# Mutating a minibinder against a Nitrospirota response regulatory domain

The starting design was a helical minibinder of 67 residues, set against a response regulatory domain-containing protein from Nitrospirota.

Target sequence: MTITTNPTTERDAADSRKTLLVGVNDLFFYAKIREALLPHGYRLEKARSQDDIEKKASAIHPVAVLLDMNDLAIDAFQALKMLKEDRRFTTIPVLAYASHEDVETWNRARSLGVDRIVTRNEMSARTRDLVEAILSGAQ

Starting design: GYYYDDYDLYDRFKEYFDDYRRYRGSDREAERIERLLIDNDDALDALLDGLKSGMSADEFFDFLDSL

Modelled complex:
């Protein structure tokens, strides 16, 4: 017996032209990022684990992924590695942020192919500018 | 710009939330509410709109209790 259900739900998927996938478990930082982006037409989809990032990147096809490299619940290095090695996602730019004193995180993120990594302070102070810059480079 | 005052918003949000944890709720309740607010954009937006409009700490606590 064969089930012939084809998942052609692109009409039901989020409009990905302005959809960002955000790996987030820090409410207060998320709130700050959201307030900076929402007035400019962005939709933020949230992921709470590296597995959740894979599933939602596949389902949504976001225009970019935002990653907190210091998140306690998301293995952000595994998420970044997956995004950069899987041909489904290699064209999706990744904007990462981390504590400025965490040199090993910065070096490892760059070696994994992150498109841009900034400090947490830069991310919150220049959220829209950084997102739009990374999107311009991907277009 | 009226949106550019967001730097104070994060600090005030965190301060009131820490006060909720200490004086009104508990660590466990605060953790539940944090997860709910990340997952519920309408609730988060309502809370942030309240903070921008001068929501008091007591009004903030009442909002959190309603979630």
């Amino acid at each position: 017996m064969t089930i012939t259900t084809n998942p052609t739900t692109e009409r039901d998927a989020a409009d990905s032209r302005k959809t960002l996938l955000v790996g987030v478990n820090d409410l207060f930082f998320y709130a700050k990022i959201r307030e900076a982006l929402l007035p400019h037409g962005y939709r933020l989809e949230k992921a709470r684990s590296q597995d959740d990032i894979e599933k939602k990147a596949s389902a949504i096809h976001p225009v970019a992924v935002l990653l907190d490299m210091n998140d306690l619940a998301i293995d952000a290095f595994q998420a970044l590695k997956m995004l950069k090695e899987d041909r489904r996602f290699t064209t999706i730019p990744v904007l990462a942020y981390a504590s400025h004193e965490d040199v090993e995180t910065w070096n490892r993120a760059r070696s994994l192919g992150v498109d841009r990594i900034v400090t947490r302070n830069e991310m919150s102070a220049r959220t829209r500018d950084l997102v739009e810059a990374i999107l311009s480079g991907a277009q | 710009g009226y949106y550019y005052d967001d730097y104070d918003l994060y600090d005030r949000f965190k301060e009131y939330f820490d006060d909720y944890r200490r004086y009104r709720g508990s660590d466990r309740e605060a953790e539940r509410i944090e997860r709910l607010l990340i997952d519920n954009d309408d609730a988060l937006d309502a809370l942030l709109d309240g903070l921008k409009s001068g929501m008091s700490a007591d009004e903030f606590f009442d909002f959190l209790d309603s979630l």

Helix 1 of the binder lay across target F28, A31 and K32. Helix 2 covered target L27 and reached the loop residues N25 and R48, while helix 3 met target Y30, R34, E35 and K46. Below, residues belong to the binder unless marked as the target's. All structures and outcomes were computed, and none was measured in a laboratory.

## Step 1: Y to L at position 10, I to Y at position 38

Y10 in helix 1 had rested on target K32, and I38 in helix 2 on target N25, L27 and R48. All told, the variant was predicted to bind more strongly than the starting design, and both mutations were carried forward.

L10 added target A31 and E35. Y38 added target V24, Y30 and K46, with hydrogen bonds to the V24 backbone, to N25 and, through its own backbone, to K46. Broader packing at either position may have helped.

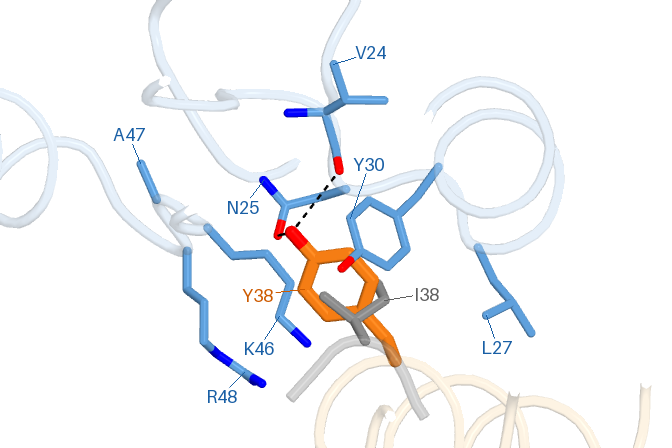
I to Y at position 38 near target V24, N25, Y30 and K46, with the old side chain gray, the new one orange and target residues blue. Dashes in these pictures mark polar contacts in a single prediction; the text goes by what most predictions agree on, which may be fewer bonds.

## Step 2: L to F at position 10, F to S at position 17, L to Y at position 44

L10 had touched target A31, K32 and E35; F17 in helix 1, target F28; and L44 in helix 3, target L27 and Y30. With these mutations, the binder's predicted grip loosened greatly.

The variant could not be placed reliably, so no contacts explained the loss. Crowding by two larger rings and the uncovering of target F28 were both plausible.

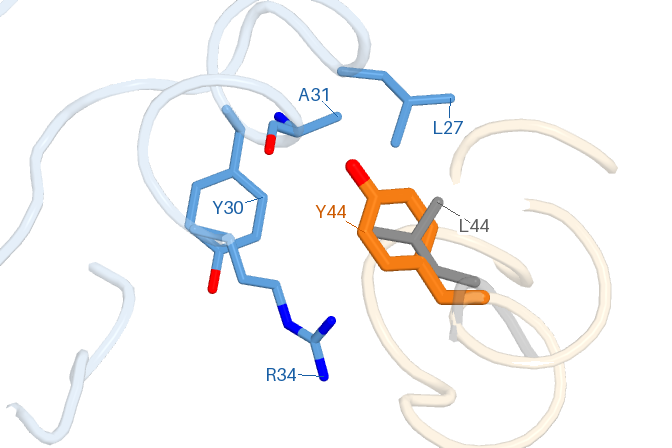
L to Y at position 44, with target L27, Y30, A31 and R34.

## Step 3: K to E at position 14, D to R at position 18, K to R at position 52

In helix 1, K14 had lain against target F28 and D18 had lacked a lasting contact. K52 in helix 3 had formed a salt bridge with target E35. The variant was expected to bind better than the best design so far, and all three mutations were kept.

E14 and R52 retained the same partners and R18 found none, so the contacts left the gain unexplained.

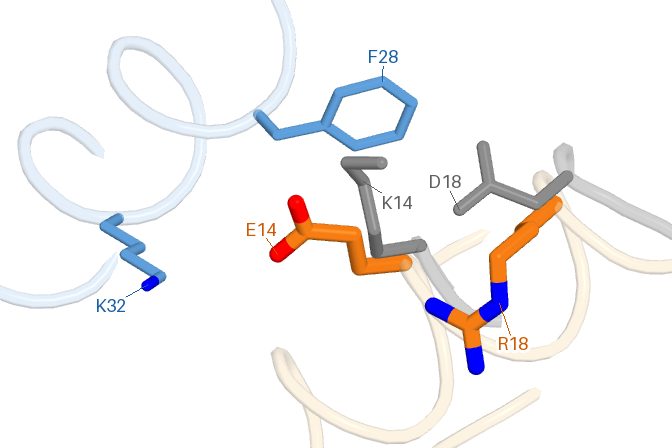
K to E at position 14 and D to R at position 18, with target F28 and K32.

## Step 4: D to T at position 6, N to D at position 40, L to A at position 64

Neither the loop residues D6 and N40 nor L64 in helix 4 had steadily touched the target. Once they were mutated, the complex was predicted to form less readily, and the variant was dropped.

T6 only grazed target E35, and D40 target K46, which explained little. Shortening L64 may have weakened the binder's own packing.

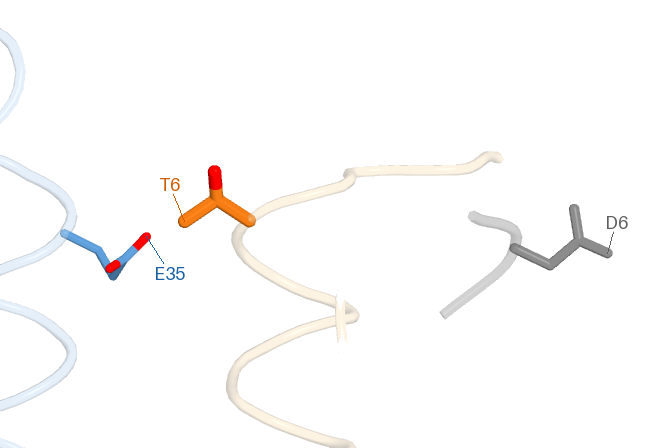
D to T at position 6 near target E35, with the old binder laid onto the new pose.

## Step 5: E to L at position 34, D to A at position 39

In helix 2, E34 had leaned on target L27 and D39 had paired with target R48. Following the mutations, the modelled complex was less stable.

L34 reached target F28 as well as L27, but A39 merely brushed target K46 and R48. The lost salt bridge probably outweighed the added nonpolar contact.

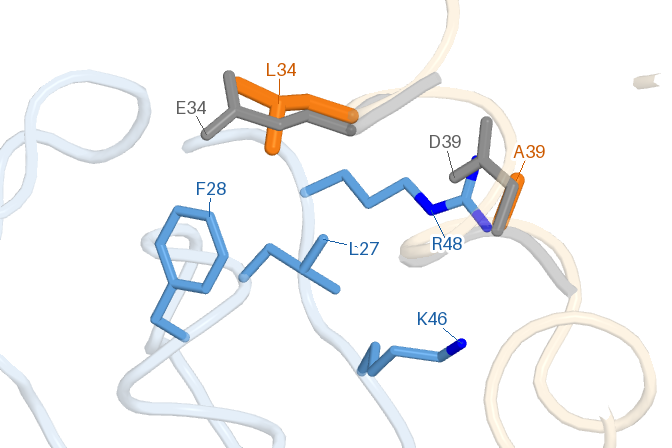
E to L at position 34 and D to A at position 39, with target L27, F28, K46 and R48.

## Step 6: L to W at position 44, D to K at position 45

L44 had nestled against target L27, Y30 and A31. Its neighbour D45 had formed a salt bridge with target R34, close to the like charge of target E35. The modelled complex suggested that the mutations loosened binding sharply.

W44 met target A31 and R34 and hydrogen-bonded to target E35, while K45 had no steady partner. F13 lost target A31, and D41 lost its hydrogen bond to target Y30. Both bulk and charge reversal may have unseated helix 3.

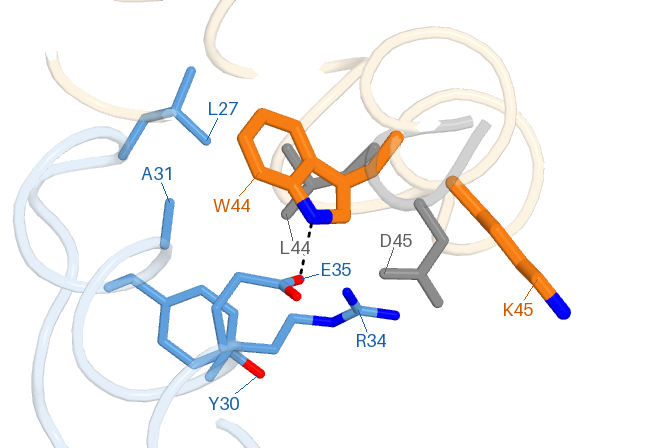
L to W at position 44 and D to K at position 45, with target Y30, A31, R34 and E35.

## Step 7: E to A at position 34, D to E at position 58

E34 had contacted target L27, whereas D58 in helix 4 had made no steady contact. All told, the variant was predicted to bind no differently, and it was not kept.

A34 scarcely reached target L27, and E58 remained unengaged. Position 34 apparently contributed little, which pointed toward D39 as the costly loss in step 5.

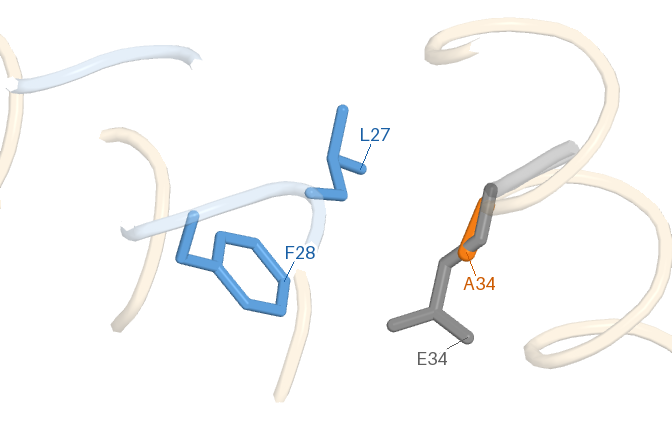
E to A at position 34, with target L27 and F28.

## Step 8: L to A at position 9, E to P at position 14, Y to H at position 38

L9 in helix 1 had grazed target E35, E14 had touched target F28, and Y38 had spanned the target's loops. The variant was expected to bind worse than the best design so far.

A9 lost contact and P14 stayed on target F28. H38 hydrogen-bonded to target R48 and the V24 backbone, but no longer to target N25 or K46. The smaller ring may have mattered, as may proline, which lacks the backbone NH that helices use for hydrogen bonding.

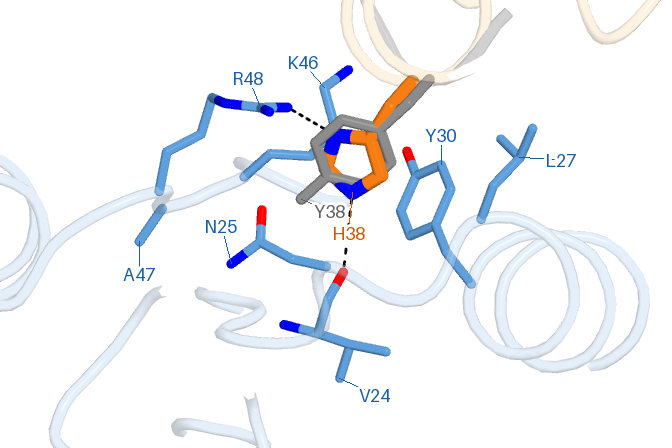
Y to H at position 38, with target V24, N25, K46 and R48.

## Step 9: D to W at position 41, D to Q at position 45

D41 in helix 3 had hydrogen-bonded to target Y30 and formed salt bridges with target R34 and K46. D45 had also paired with target R34. Without these aspartates, the complex was predicted to form far less readily.

W41 lay against target R34 and L38, and Q45 hydrogen-bonded to target R34. These neutral contacts seemed a poor exchange for salt bridges to a basic patch.

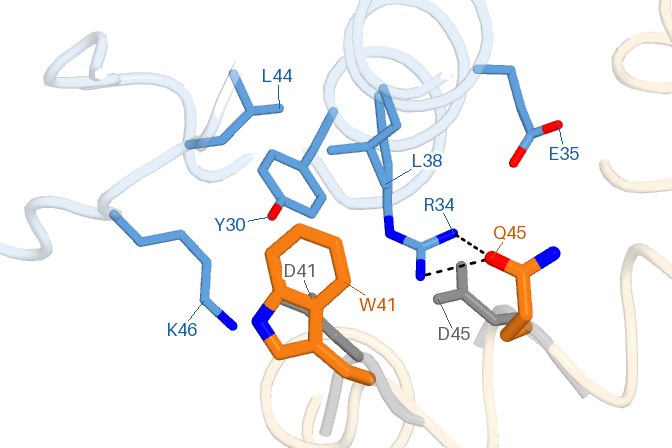
D to W at position 41 and D to Q at position 45, with target Y30, R34, L38 and K46.

## Step 10: L to H at position 9, Y to F at position 38

L9 had only skimmed target E35, while the hydrogen-bond partners of Y38 had included target V24 and N25. Following the mutations, the modelled complex was about equally stable, and neither was adopted.

F38 lost those bonds but preserved the packing and the backbone bond to target K46. The hydroxyl therefore looked dispensable, although a new hydrogen bond from H9 to target E35 may have compensated.

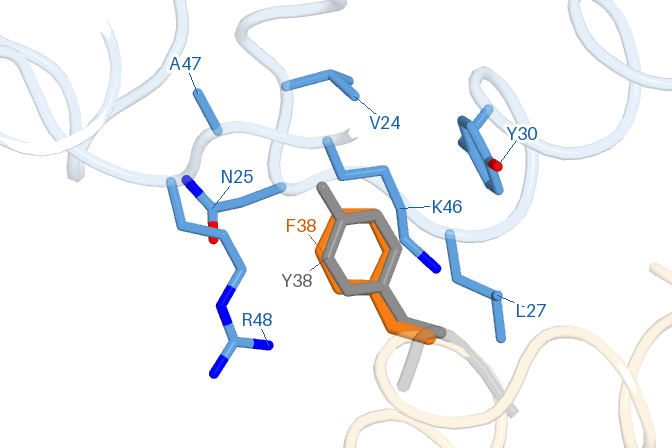
Y to F at position 38, with target V24, N25, Y30 and K46.

## Step 11: E to P at position 14, Y to I at position 38

E14 had rested on target F28, and Y38 on target L27, Y30 and the adjoining loops. The modelled complex suggested that the mutations weakened binding.

P14 still touched target F28. I38 kept only target V24, L27 and R48, without hydrogen bonds, and L10 lost target A31. As in step 8, reduced coverage could not be separated from possible strain caused by proline.

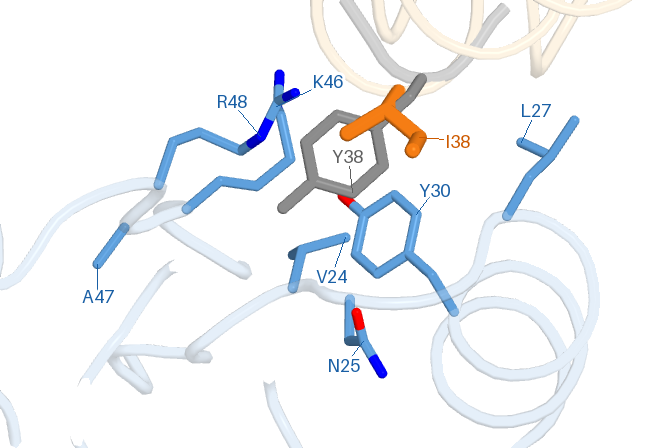
Y to I at position 38, with target V24, L27, Y30 and R48.

## Step 12: D to F at position 39, D to L at position 45

D39 and D45 had formed salt bridges with target R48 and R34, respectively. All told, the variant was predicted to bind much more weakly.

F39 lay against target R48, L45 hardly reached target R34, and Y38 lost its hydrogen bond to target N25. Nonpolar side chains probably failed to replace the charge pairing with these arginines.

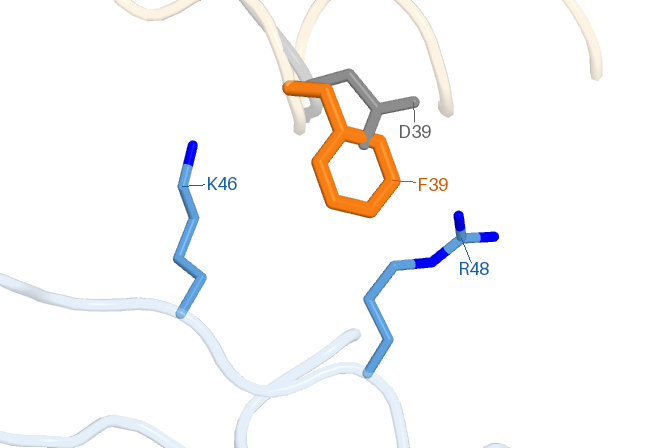
D to F at position 39, with target K46 and R48.

## Step 13: D to E at position 8, F to L at position 13, E to N at position 31

F13 in helix 1 had covered target L27, F28 and A31. D8 in a loop and E31 in helix 2 had lacked steady target contacts. The mutations loosened the binder's predicted grip.

L13 reached only target F28, while E8 and N31 stayed unengaged. The likeliest cause was that leucine covered less of this hydrophobic patch than the ring had.

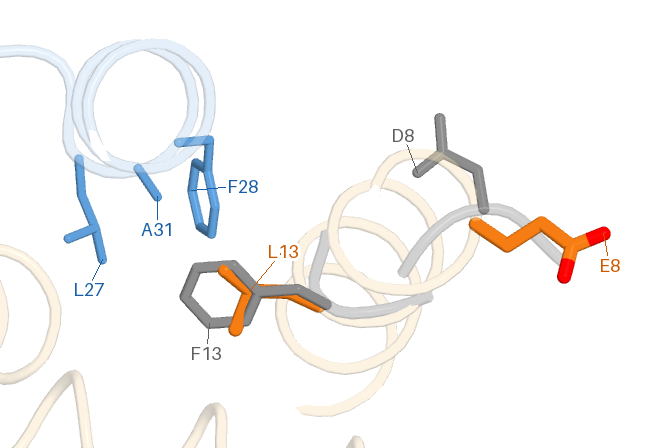
F to L at position 13 and D to E at position 8, with target L27, F28 and A31.

## Step 14: L to M at position 37, L to F at position 44

L37 in helix 2 had touched target L27, and L44 target L27, Y30 and A31. The variant was expected to bind far worse than the best design so far.

M37 kept its contact, but F44 exchanged target Y30 for R34. Y38 lost target L27, and D41 again lost its hydrogen bond to target Y30. All three aromatic replacements of L44 had accompanied large losses, suggesting limited room, though none was tested alone.

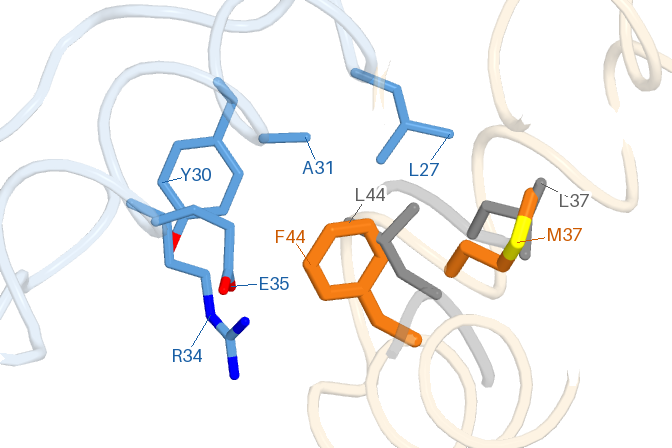
L to F at position 44 and L to M at position 37, with target L27, Y30, A31 and R34.

## Step 15: E to Y at position 14, Y to L at position 38

E14 had contacted target F28, and Y38 had hydrogen-bonded to target V24, N25 and K46. With both replaced, the complex was predicted to form about as readily, and the best design so far stood.

Y14 stayed on target F28, and L38 touched target N25, L27, Y30 and R48 without hydrogen bonds. Leucine, which unlike isoleucine reached target Y30, may have packed well enough, or Y14 may have offset a loss.

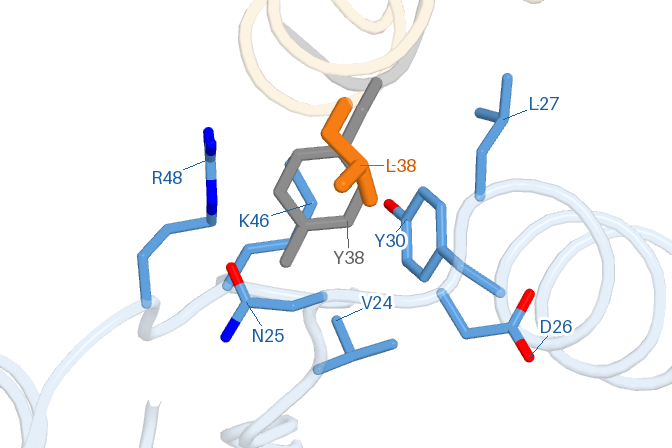
Y to L at position 38, with target N25, L27, Y30 and R48.

## Step 16: Y to N at position 38, D to E at position 39

Y38 had covered target Y30 and the loops, beside the salt bridge from D39 to target R48. Following the mutations, the computed complex was less stable.

N38 formed hydrogen bonds to the loops but packed only against target L27. E39 held target R48 through a backbone hydrogen bond instead of a salt bridge, and D41 lost its bridge to target K46. The new bonds apparently could not repay the lost packing and charge pairing.

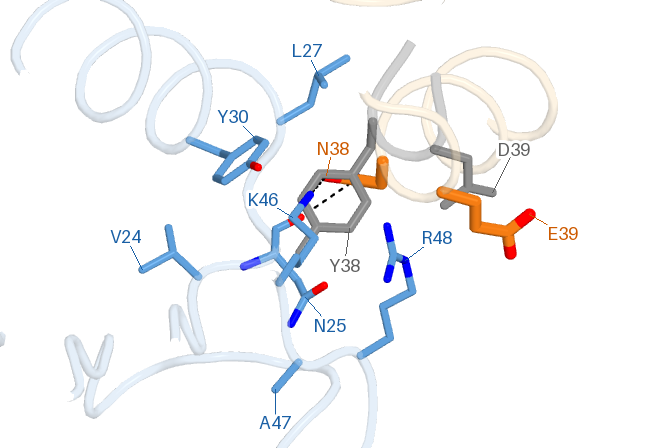
Y to N at position 38 and D to E at position 39, with target N25, L27, K46 and R48.

## Step 17: F to W at position 13, L to N at position 48

F13 had sat on target L27, F28 and A31, and L48 in helix 3 against target E35. The modelled complex suggested that the mutations loosened binding greatly.

W13 lost target A31. N48 kept target E35 and added a hydrogen bond to it, while L10 lost that residue. An oversized ring, a polar group in place of leucine, or both may have disturbed the packing.

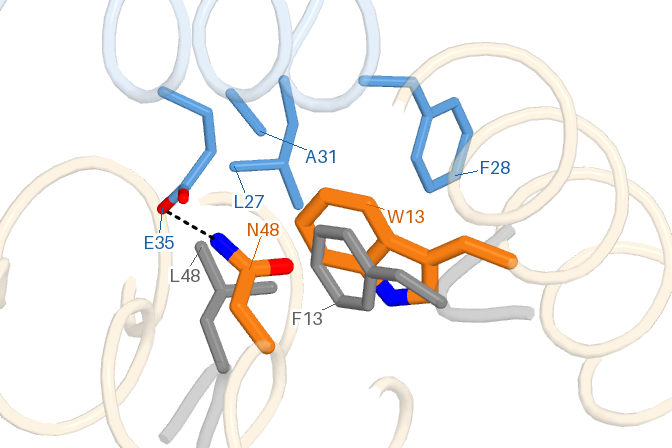
F to W at position 13 and L to N at position 48, with target L27, F28, A31 and E35.

## The final design and what the predictions favored

The best design came from step 3 and was predicted to bind far better than the start. It carried Y to L at position 10, K to E at position 14, D to R at position 18, I to Y at position 38 and K to R at position 52.

Final sequence: GYYYDDYDLLDRFEEYFRDYRRYRGSDREAERIERLLYDNDDALDALLDGLRSGMSADEFFDFLDSL

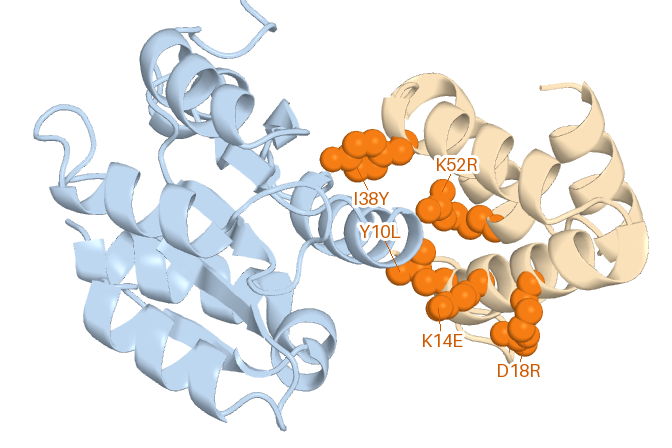
The final complex, with the target pale blue, the binder pale orange and side chains that differ from the start as orange spheres.

Because mutations always came in groups, each preference remained an inference. The predictions favored a closely fitted hydrophobic centre over target L27, F28, Y30 and A31, with phenylalanine at position 13 and leucine at position 44, flanked by L10, F17, L37 and L48. At position 38 they favored broad packing that reached target Y30, supplied by tyrosine, with phenylalanine and leucine as possible alternatives.

Around that centre, they favored aspartates at positions 39, 41 and 45 facing target R48, K46 and R34, with a basic residue at position 52 opposite target E35. Positions 9 and 34 appeared more tolerant. The predictions argued against aromatic residues at position 44, resizing F13, replacing the three aspartates, proline at position 14, and smaller polar residues at positions 38 and 48.